The target was a DUF4296 domain-containing protein from Cytophagales.

Target sequence: MFRNHFQSRWWSLLVSGWLMAACTAPEDERPDKLVPTDQMADILTEVHLAEARVSRMALTSIDSSNIVYKRLENQIIKKYQLDTAVYRKSYIFYSSHPREMETIYQQVTKNLQNIISGKTPKKT

Starting binder sequence: SDAERRRRERRRKLRALLRRLQHAPPEERVEILKEAIAVLANAPDPDPETIELLRQLAFFLARFAQ

The predicted pose of the binder on its target:
């Protein structure tokens, strides 16, 4: 049984573990101010790009990586002119609603695929 | 039970794609991504464990997009 996505496992577990440590009851009710799924996909695309950028930096500690990541994440939230609380509540809501979160990640995956394809044109 | 079987099969497919993606040369990455998108597009049985696999997929894609 293989759970070894060794380079990203550490990073993903760190982020996921932090969210799981926030032991509040899941939100079953849709918040009044919910980031739409299309916009959430665009935000999460940029968040994953930021995560990947930090993972390539030769930072000496997990603490340094988290500081840089949080700064990038905050810049993304501000770019979309969102209240940090609205973004956080939307993320928590979608994390407990798998159908909508899977829809969001379908678009994230397509967004990233388009970027990858644009970087490797095979023209003569 | 049928839903649980479909969830397990889908997780198995996604894990296999993630293993291939970790070692894939650049020319294989687009095809692996197309397969992953197809697995995601047909998901009648939502699964919280699949969300974590999707985050891992997005991380690798984002590294390749850099």

Nothing here was measured in an experiment; all structures and effects on binding were computed predictions.

## Trial 1

We introduced R10D, A58P and F59L into the starting binder, and what we got was a large decline in predicted binding. The variant could not be placed reliably on the target. Before, R10 had formed a salt bridge with target E102, while in the binder's third helix A58 lay against target H48 and Y105, and F59 against E51 and S55. Reversing a charge and putting proline inside a helix were both plausible liabilities. The starting design remained the parent, our best so far.

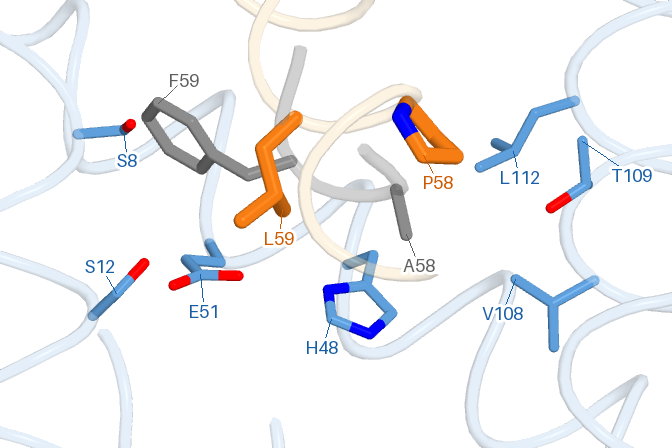
A58P and F59L laid onto the parent's pose near target H48 and E51, with old side chains gray, new ones orange and target residues blue. Dashes in these pictures mark polar contacts in a single prediction; some don't hold up in repeat predictions, and the text doesn't count them.

## Trial 2

We tried L33F, A43R and A62M; binding dropped sharply, per the model, which found no dependable arrangement. L33 and A43 had only grazed the target, but A62 had nestled among target H48, L49 and L112. Methionine may have been too long for that space.

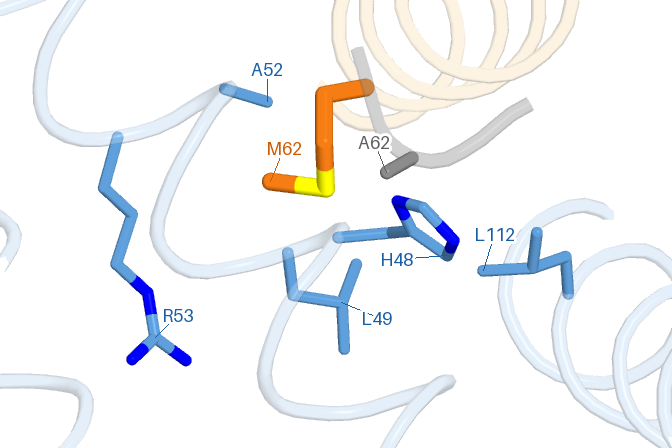
A62M beside target H48, L49, A52 and L112.

## Trial 3

A note on A41L and R55L: predicted binding went far down, and the binder's position became uncertain. A41 had only brushed target Q106, whereas R55 had hydrogen-bonded to target Y91 and leaned on Y105. Leucine lacks arginine's reach and polar tip, a possible cause that this pair could not isolate.

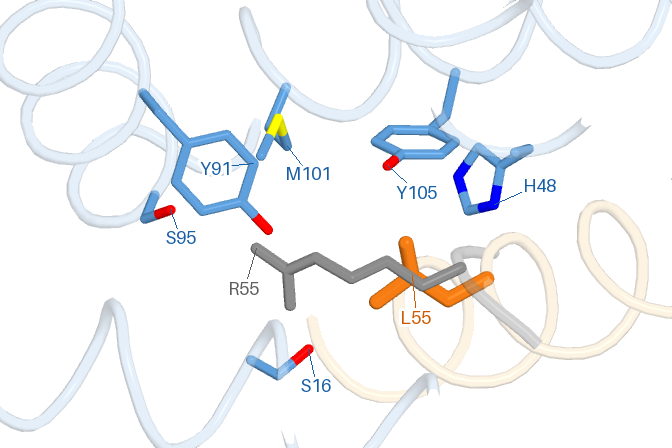
R55L near target Y91, M101 and Y105.

## Trial 4

We checked A41K, P48A and F64E in silico, and they looked like an upgrade. K41 made no lasting target contact, A48 loosened proline's contact with target P98, and E64 touched target I116 as phenylalanine had. These contacts did not explain the gain, though an aromatic ring at 64 was evidently dispensable. All three mutations entered the parent.

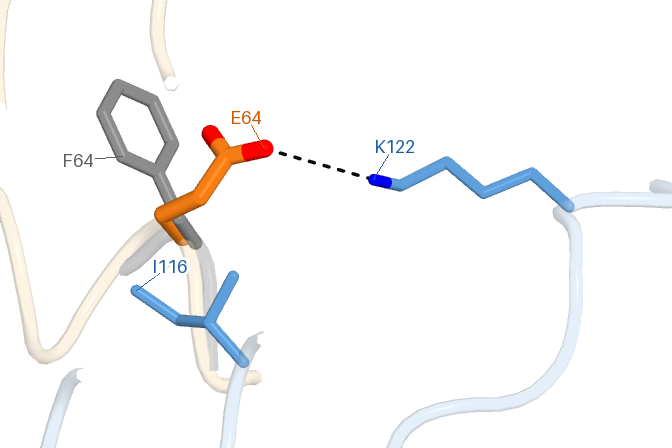
F64E near target I116 and K122.

## Trial 5

A43Y, L61Y and Q66R probably impaired binding severely, and no credible complex emerged. A43 had been peripheral, but L61 had rested on target T109 and L112, where tyrosine may have been too bulky. Q66 had hydrogen-bonded to the backbone of target L49, and arginine there would bring positive charge near target R53 and R56.

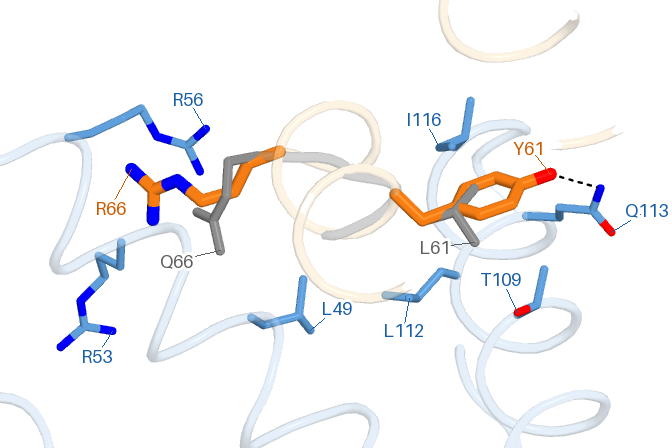
L61Y and Q66R with target L49, R53, R56, T109 and L112.

## Trial 6

Introducing D45K and P46S gave a decline in predicted binding. In the loop before the third helix, D45 had formed a salt bridge with target R99; lysine put a like charge there. S46 gained a hydrogen bond to target E102 but gave up proline's contact with R99, and binder L57 left target T109. Turning attraction into repulsion seemed the likeliest cost.

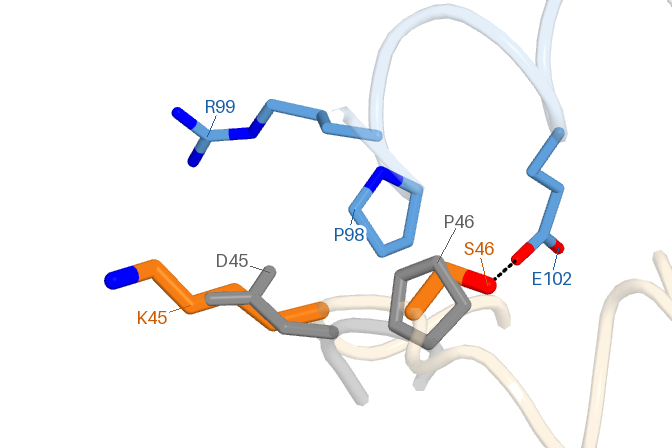
D45K and P46S beside target P98, R99 and E102.

## Trial 7

We tried L21Y and I37V; binding rose, per the model. Position 21 had no persistent target contact either way. On the second helix, I37 had touched target Q113, and the smaller valine touched T109 as well. Elsewhere, binder V30, F59 and Q66 picked up target I116, A52 and R53, respectively, suggesting that the binder had settled a little differently. Both mutations were carried forward.

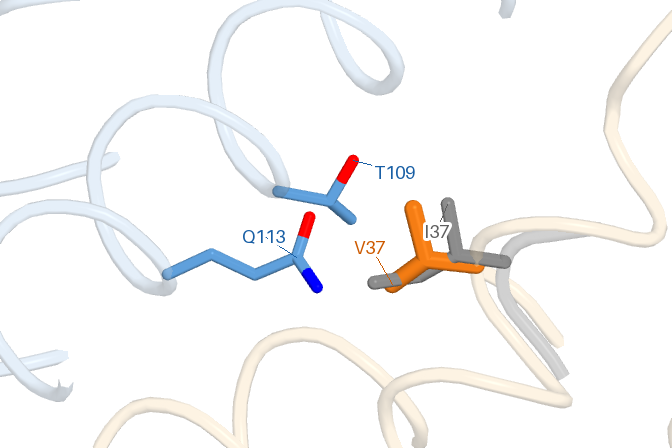
I37V beside target T109 and Q113.

## Trial 8

With P46Y, R63W and Q66Y, predicted binding went down. Tryptophan removed a like-charge pairing with target R56, but also R63's hydrogen bond to target S55 and its contact with A52. Y66 lost target A52 and the hydrogen bond to L49. Y46 touched only target R99, and the binder's D45 salt bridge disappeared. Those losses apparently outweighed any relief from repulsion.

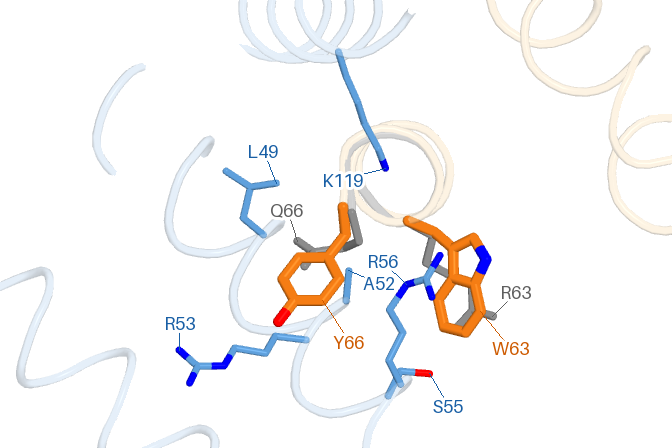
R63W and Q66Y among target A52, R53, S55, R56 and K119.

## Trial 9

Checked in silico, R10H, V37P and A43Y looked like a wash. H10 lost the salt bridge with target E102, P37 kept only a faint touch on target Q113, and Y43 skimmed E102 as alanine had. Binder L33 and L61 gained contacts with Q113, while R63 moved away from target R56, perhaps compensating. The R10 salt bridge thus seemed nonessential, and A43Y an unlikely culprit in trial 5. We kept the parent.

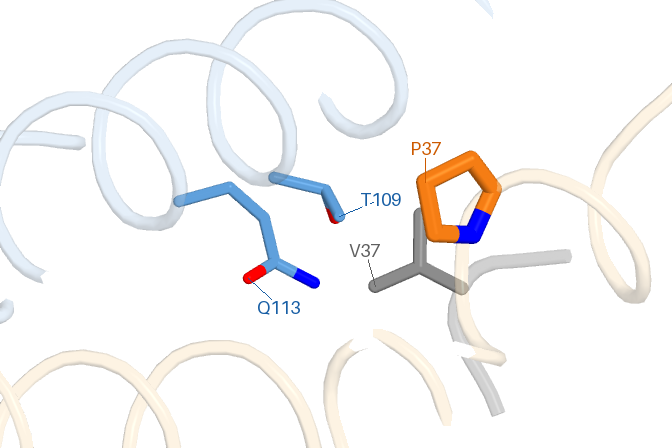
V37P beside target T109 and Q113.

## Trial 10

A48S, I51V and A58R probably weakened binding greatly, leaving the complex poorly defined. A48 had been marginal, and valine only shortened I51, which had lain on target P98, M101 and E102. The drastic change was at 58, where a long, charged side chain replaced a methyl group facing target H48 and Y105. Crowding there was a reasonable suspicion.

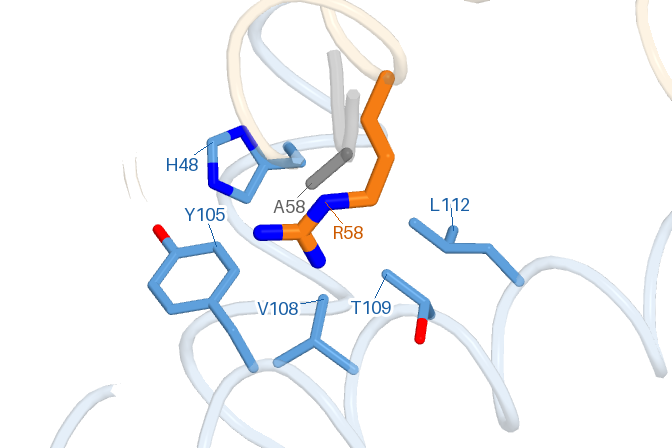
A58R laid onto the parent's pose near target H48, Y105 and V108.

## Trial 11

We introduced I51V, L54S and Q66L, and what we got was an improvement in predicted binding. V51 kept isoleucine's partners, which argued against blaming it for trial 10. S54 stayed against target Y105 and turned leucine's nonpolar contact with E102 into a hydrogen bond, a natural match for a carboxylate. L66 lost the hydrogen bond to target L49 but still lay along A52, R53 and R56, its backbone bonded to K119. Binder P46 and R63 gave up packing against target P98 and R56, respectively. All three mutations joined the parent, with the credit undivided.

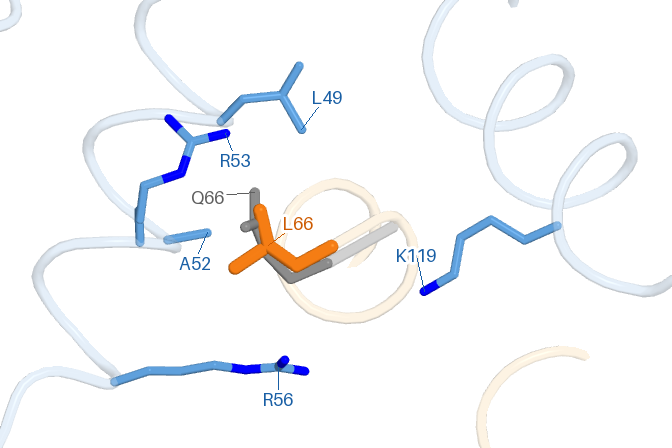
Q66L among target L49, A52, R53, R56 and K119.

## Trial 12

We tried A58V and L61R; binding fell steeply, per the model, and no trustworthy placement remained. L61 had covered target T109, L112 and I116, a largely nonpolar patch ill suited to a charge. Valine added branching where A58 met target H48 and Y105. Either could have disrupted the fit.

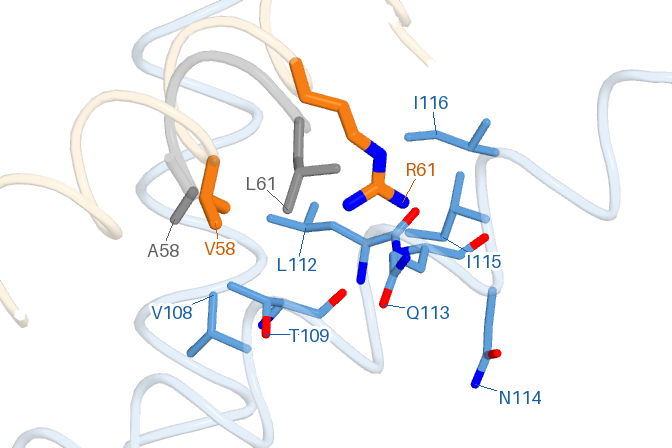
A58V and L61R laid onto the parent's pose near target T109, L112 and I116.

## Trial 13

A note on D45E, L57P and E64Q: predicted binding went down heavily, with no reliable docking. Glutamate preserved the charge that had paired with target R99, and glutamine was close in shape to E64, which had touched target I116. Proline was the stronger suspect, since it replaced L57 against target T109 and removed a backbone hydrogen-bond donor in the middle of the third helix.

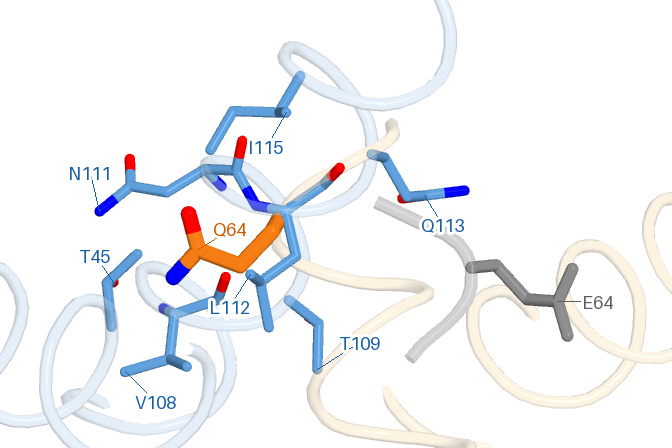
E64Q laid onto the parent's pose near target L112, Q113 and I115.

## Trial 14

We checked K41Q, P46R and L57Q in silico, and they looked about even with the parent, which stayed. R46 kept proline's contacts with target R99 and E102, Q57 only grazed target T109, and Q41 made no lasting contact. Binder V37 gained T109, while L40 lost a backbone hydrogen bond to target Q106. Leucine at 57 seemed expendable, supporting helix disruption as the trouble in trial 13.

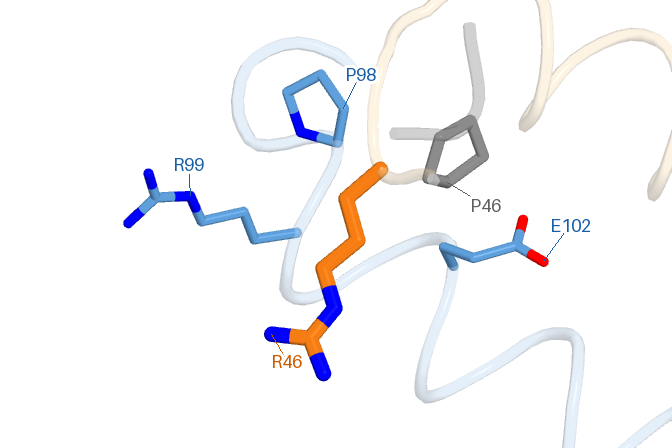
P46R beside target P98, R99 and E102.

## Trial 15

A58Y, F59Y and E64Y probably did major harm to binding, and the model could not settle on a complex. F59, against target E51, A52 and S55, gained only a hydroxyl, and position 64, by target I116, had held a ring before. A large ring in A58's place against target H48 and Y105 seemed hardest to accommodate.

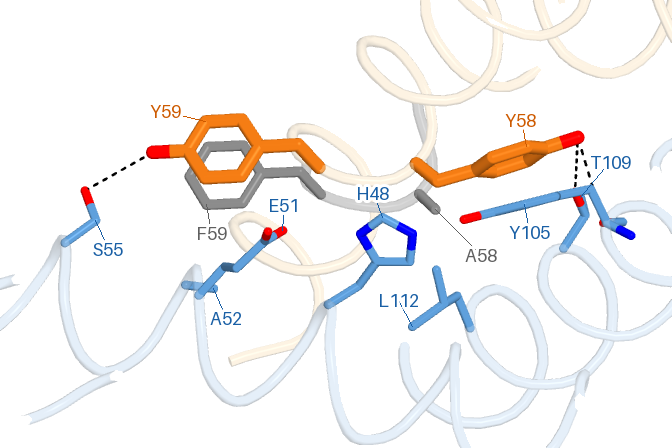
A58Y and F59Y near target H48, E51, A52, S55 and Y105.

## Trial 16

Introducing P46W, F60D and A62V brought a large decline in predicted binding, despite new contacts. W46 left target R99 for Y105 and Q106, with a backbone hydrogen bond to E102. D60 formed a salt bridge with target R9, where phenylalanine had held no steady contact, and V62 added target A52 to alanine's neighbours. However, the binder's D45 salt bridge and S54 hydrogen bond both vanished. Extra bulk at 46 or 62 may have shifted the binder off those partners.

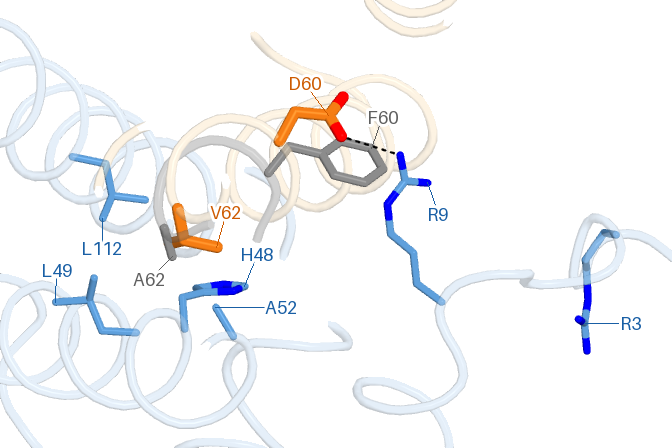
F60D and A62V with target R9, H48, L49, A52 and L112.

## Trial 17

We tried V30G and K34R; binding held steady, per the model. Glycine gave up V30's contact with target I116, and arginine brushed target Q113 just as lysine had. This stretch of the second helix appeared to contribute little, and the parent was retained.

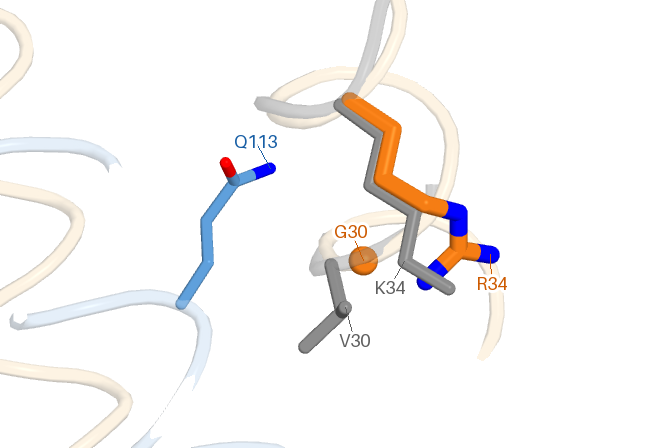
V30G and K34R near target Q113, with the old binder laid onto the new pose.

## Trial 18

With D45Y and S54N, predicted binding went down. Tyrosine lost the salt bridge with target R99 and found no replacement. Asparagine still touched target Y105 but missed serine's hydrogen bond to E102, so polarity alone was apparently not enough. Binder V51 also lost E102, L40 lost its bond to target Q106, and R63's like-charge pairing with target R56 disappeared.

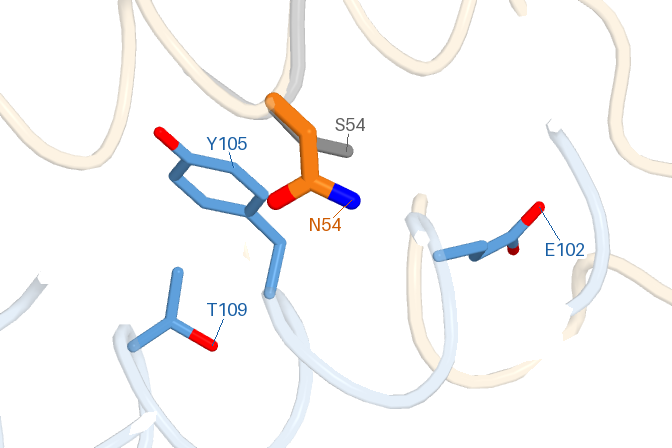
S54N beside target E102, Y105 and T109.

## Trial 19

Checked in silico, F60P, L61Q and E64Q looked like a major downgrade, with no convincing bound arrangement. F60 had made no stable target contact, but proline could have distorted the third helix. Q61 put a polar amide where leucine had covered target T109, L112 and I116. The neighbouring helix turn's E64Q, beside I116, seemed milder but was never tested alone.

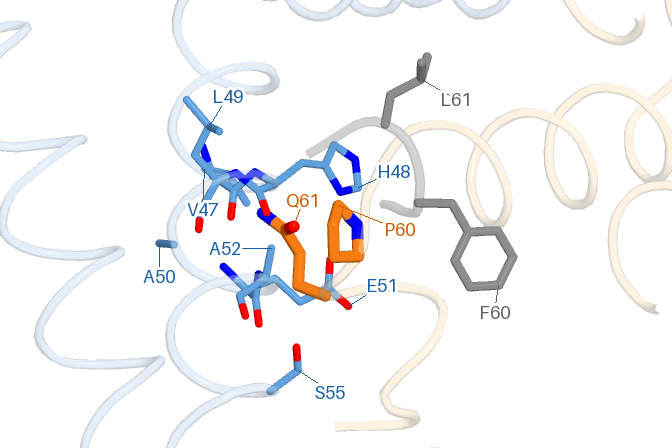
F60P and L61Q laid onto the parent's pose near target H48, L49, E51 and A52.

## What the predictions favored

The best design came from trial 11 and carried L21Y, I37V, A41K, P48A, I51V, L54S, F64E and Q66L. It was predicted to bind far better than the start, with a confidently modelled interface.

Final binder sequence: SDAERRRRERRRKLRALLRRYQHAPPEERVEILKEAVAVLKNAPDPDAETVELSRQLAFFLAREAL

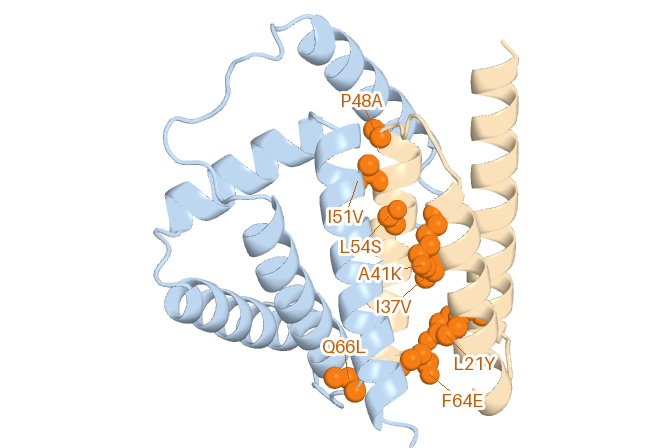
The whole final complex, with the target pale blue, the binder pale orange and side chains that differ from the start as orange spheres.

Because mutations always came in groups, each preference was an inference. The predictions favored an unbroken third helix carrying most of the interface: small alanines at 58 and 62 against target H48, Y105, L49 and L112, and leucine at 61 on target T109, L112 and I116. Every variant that changed one of these positions fared far worse. Binder R55 on target Y105 and F59 on E51, A52 and S55 also seemed worth keeping, on thinner evidence.

Near the start of that helix, the predictions favored aspartate at 45 facing target R99, a compact nonpolar residue at 51 on P98 and M101, and serine at 54 bonded to E102. At the far end, they favored keeping R63 and placing leucine at 66 along target A52, R53 and R56. Binder positions 10, 30, 34, 41 and 43 appeared more forgiving.

The changes to avoid, according to the predictions, were extra bulk at 58 or 62, polar or aromatic replacements at 61, aromatic rings at 46, loss of the negative charge at 45, and proline in the middle of the third helix.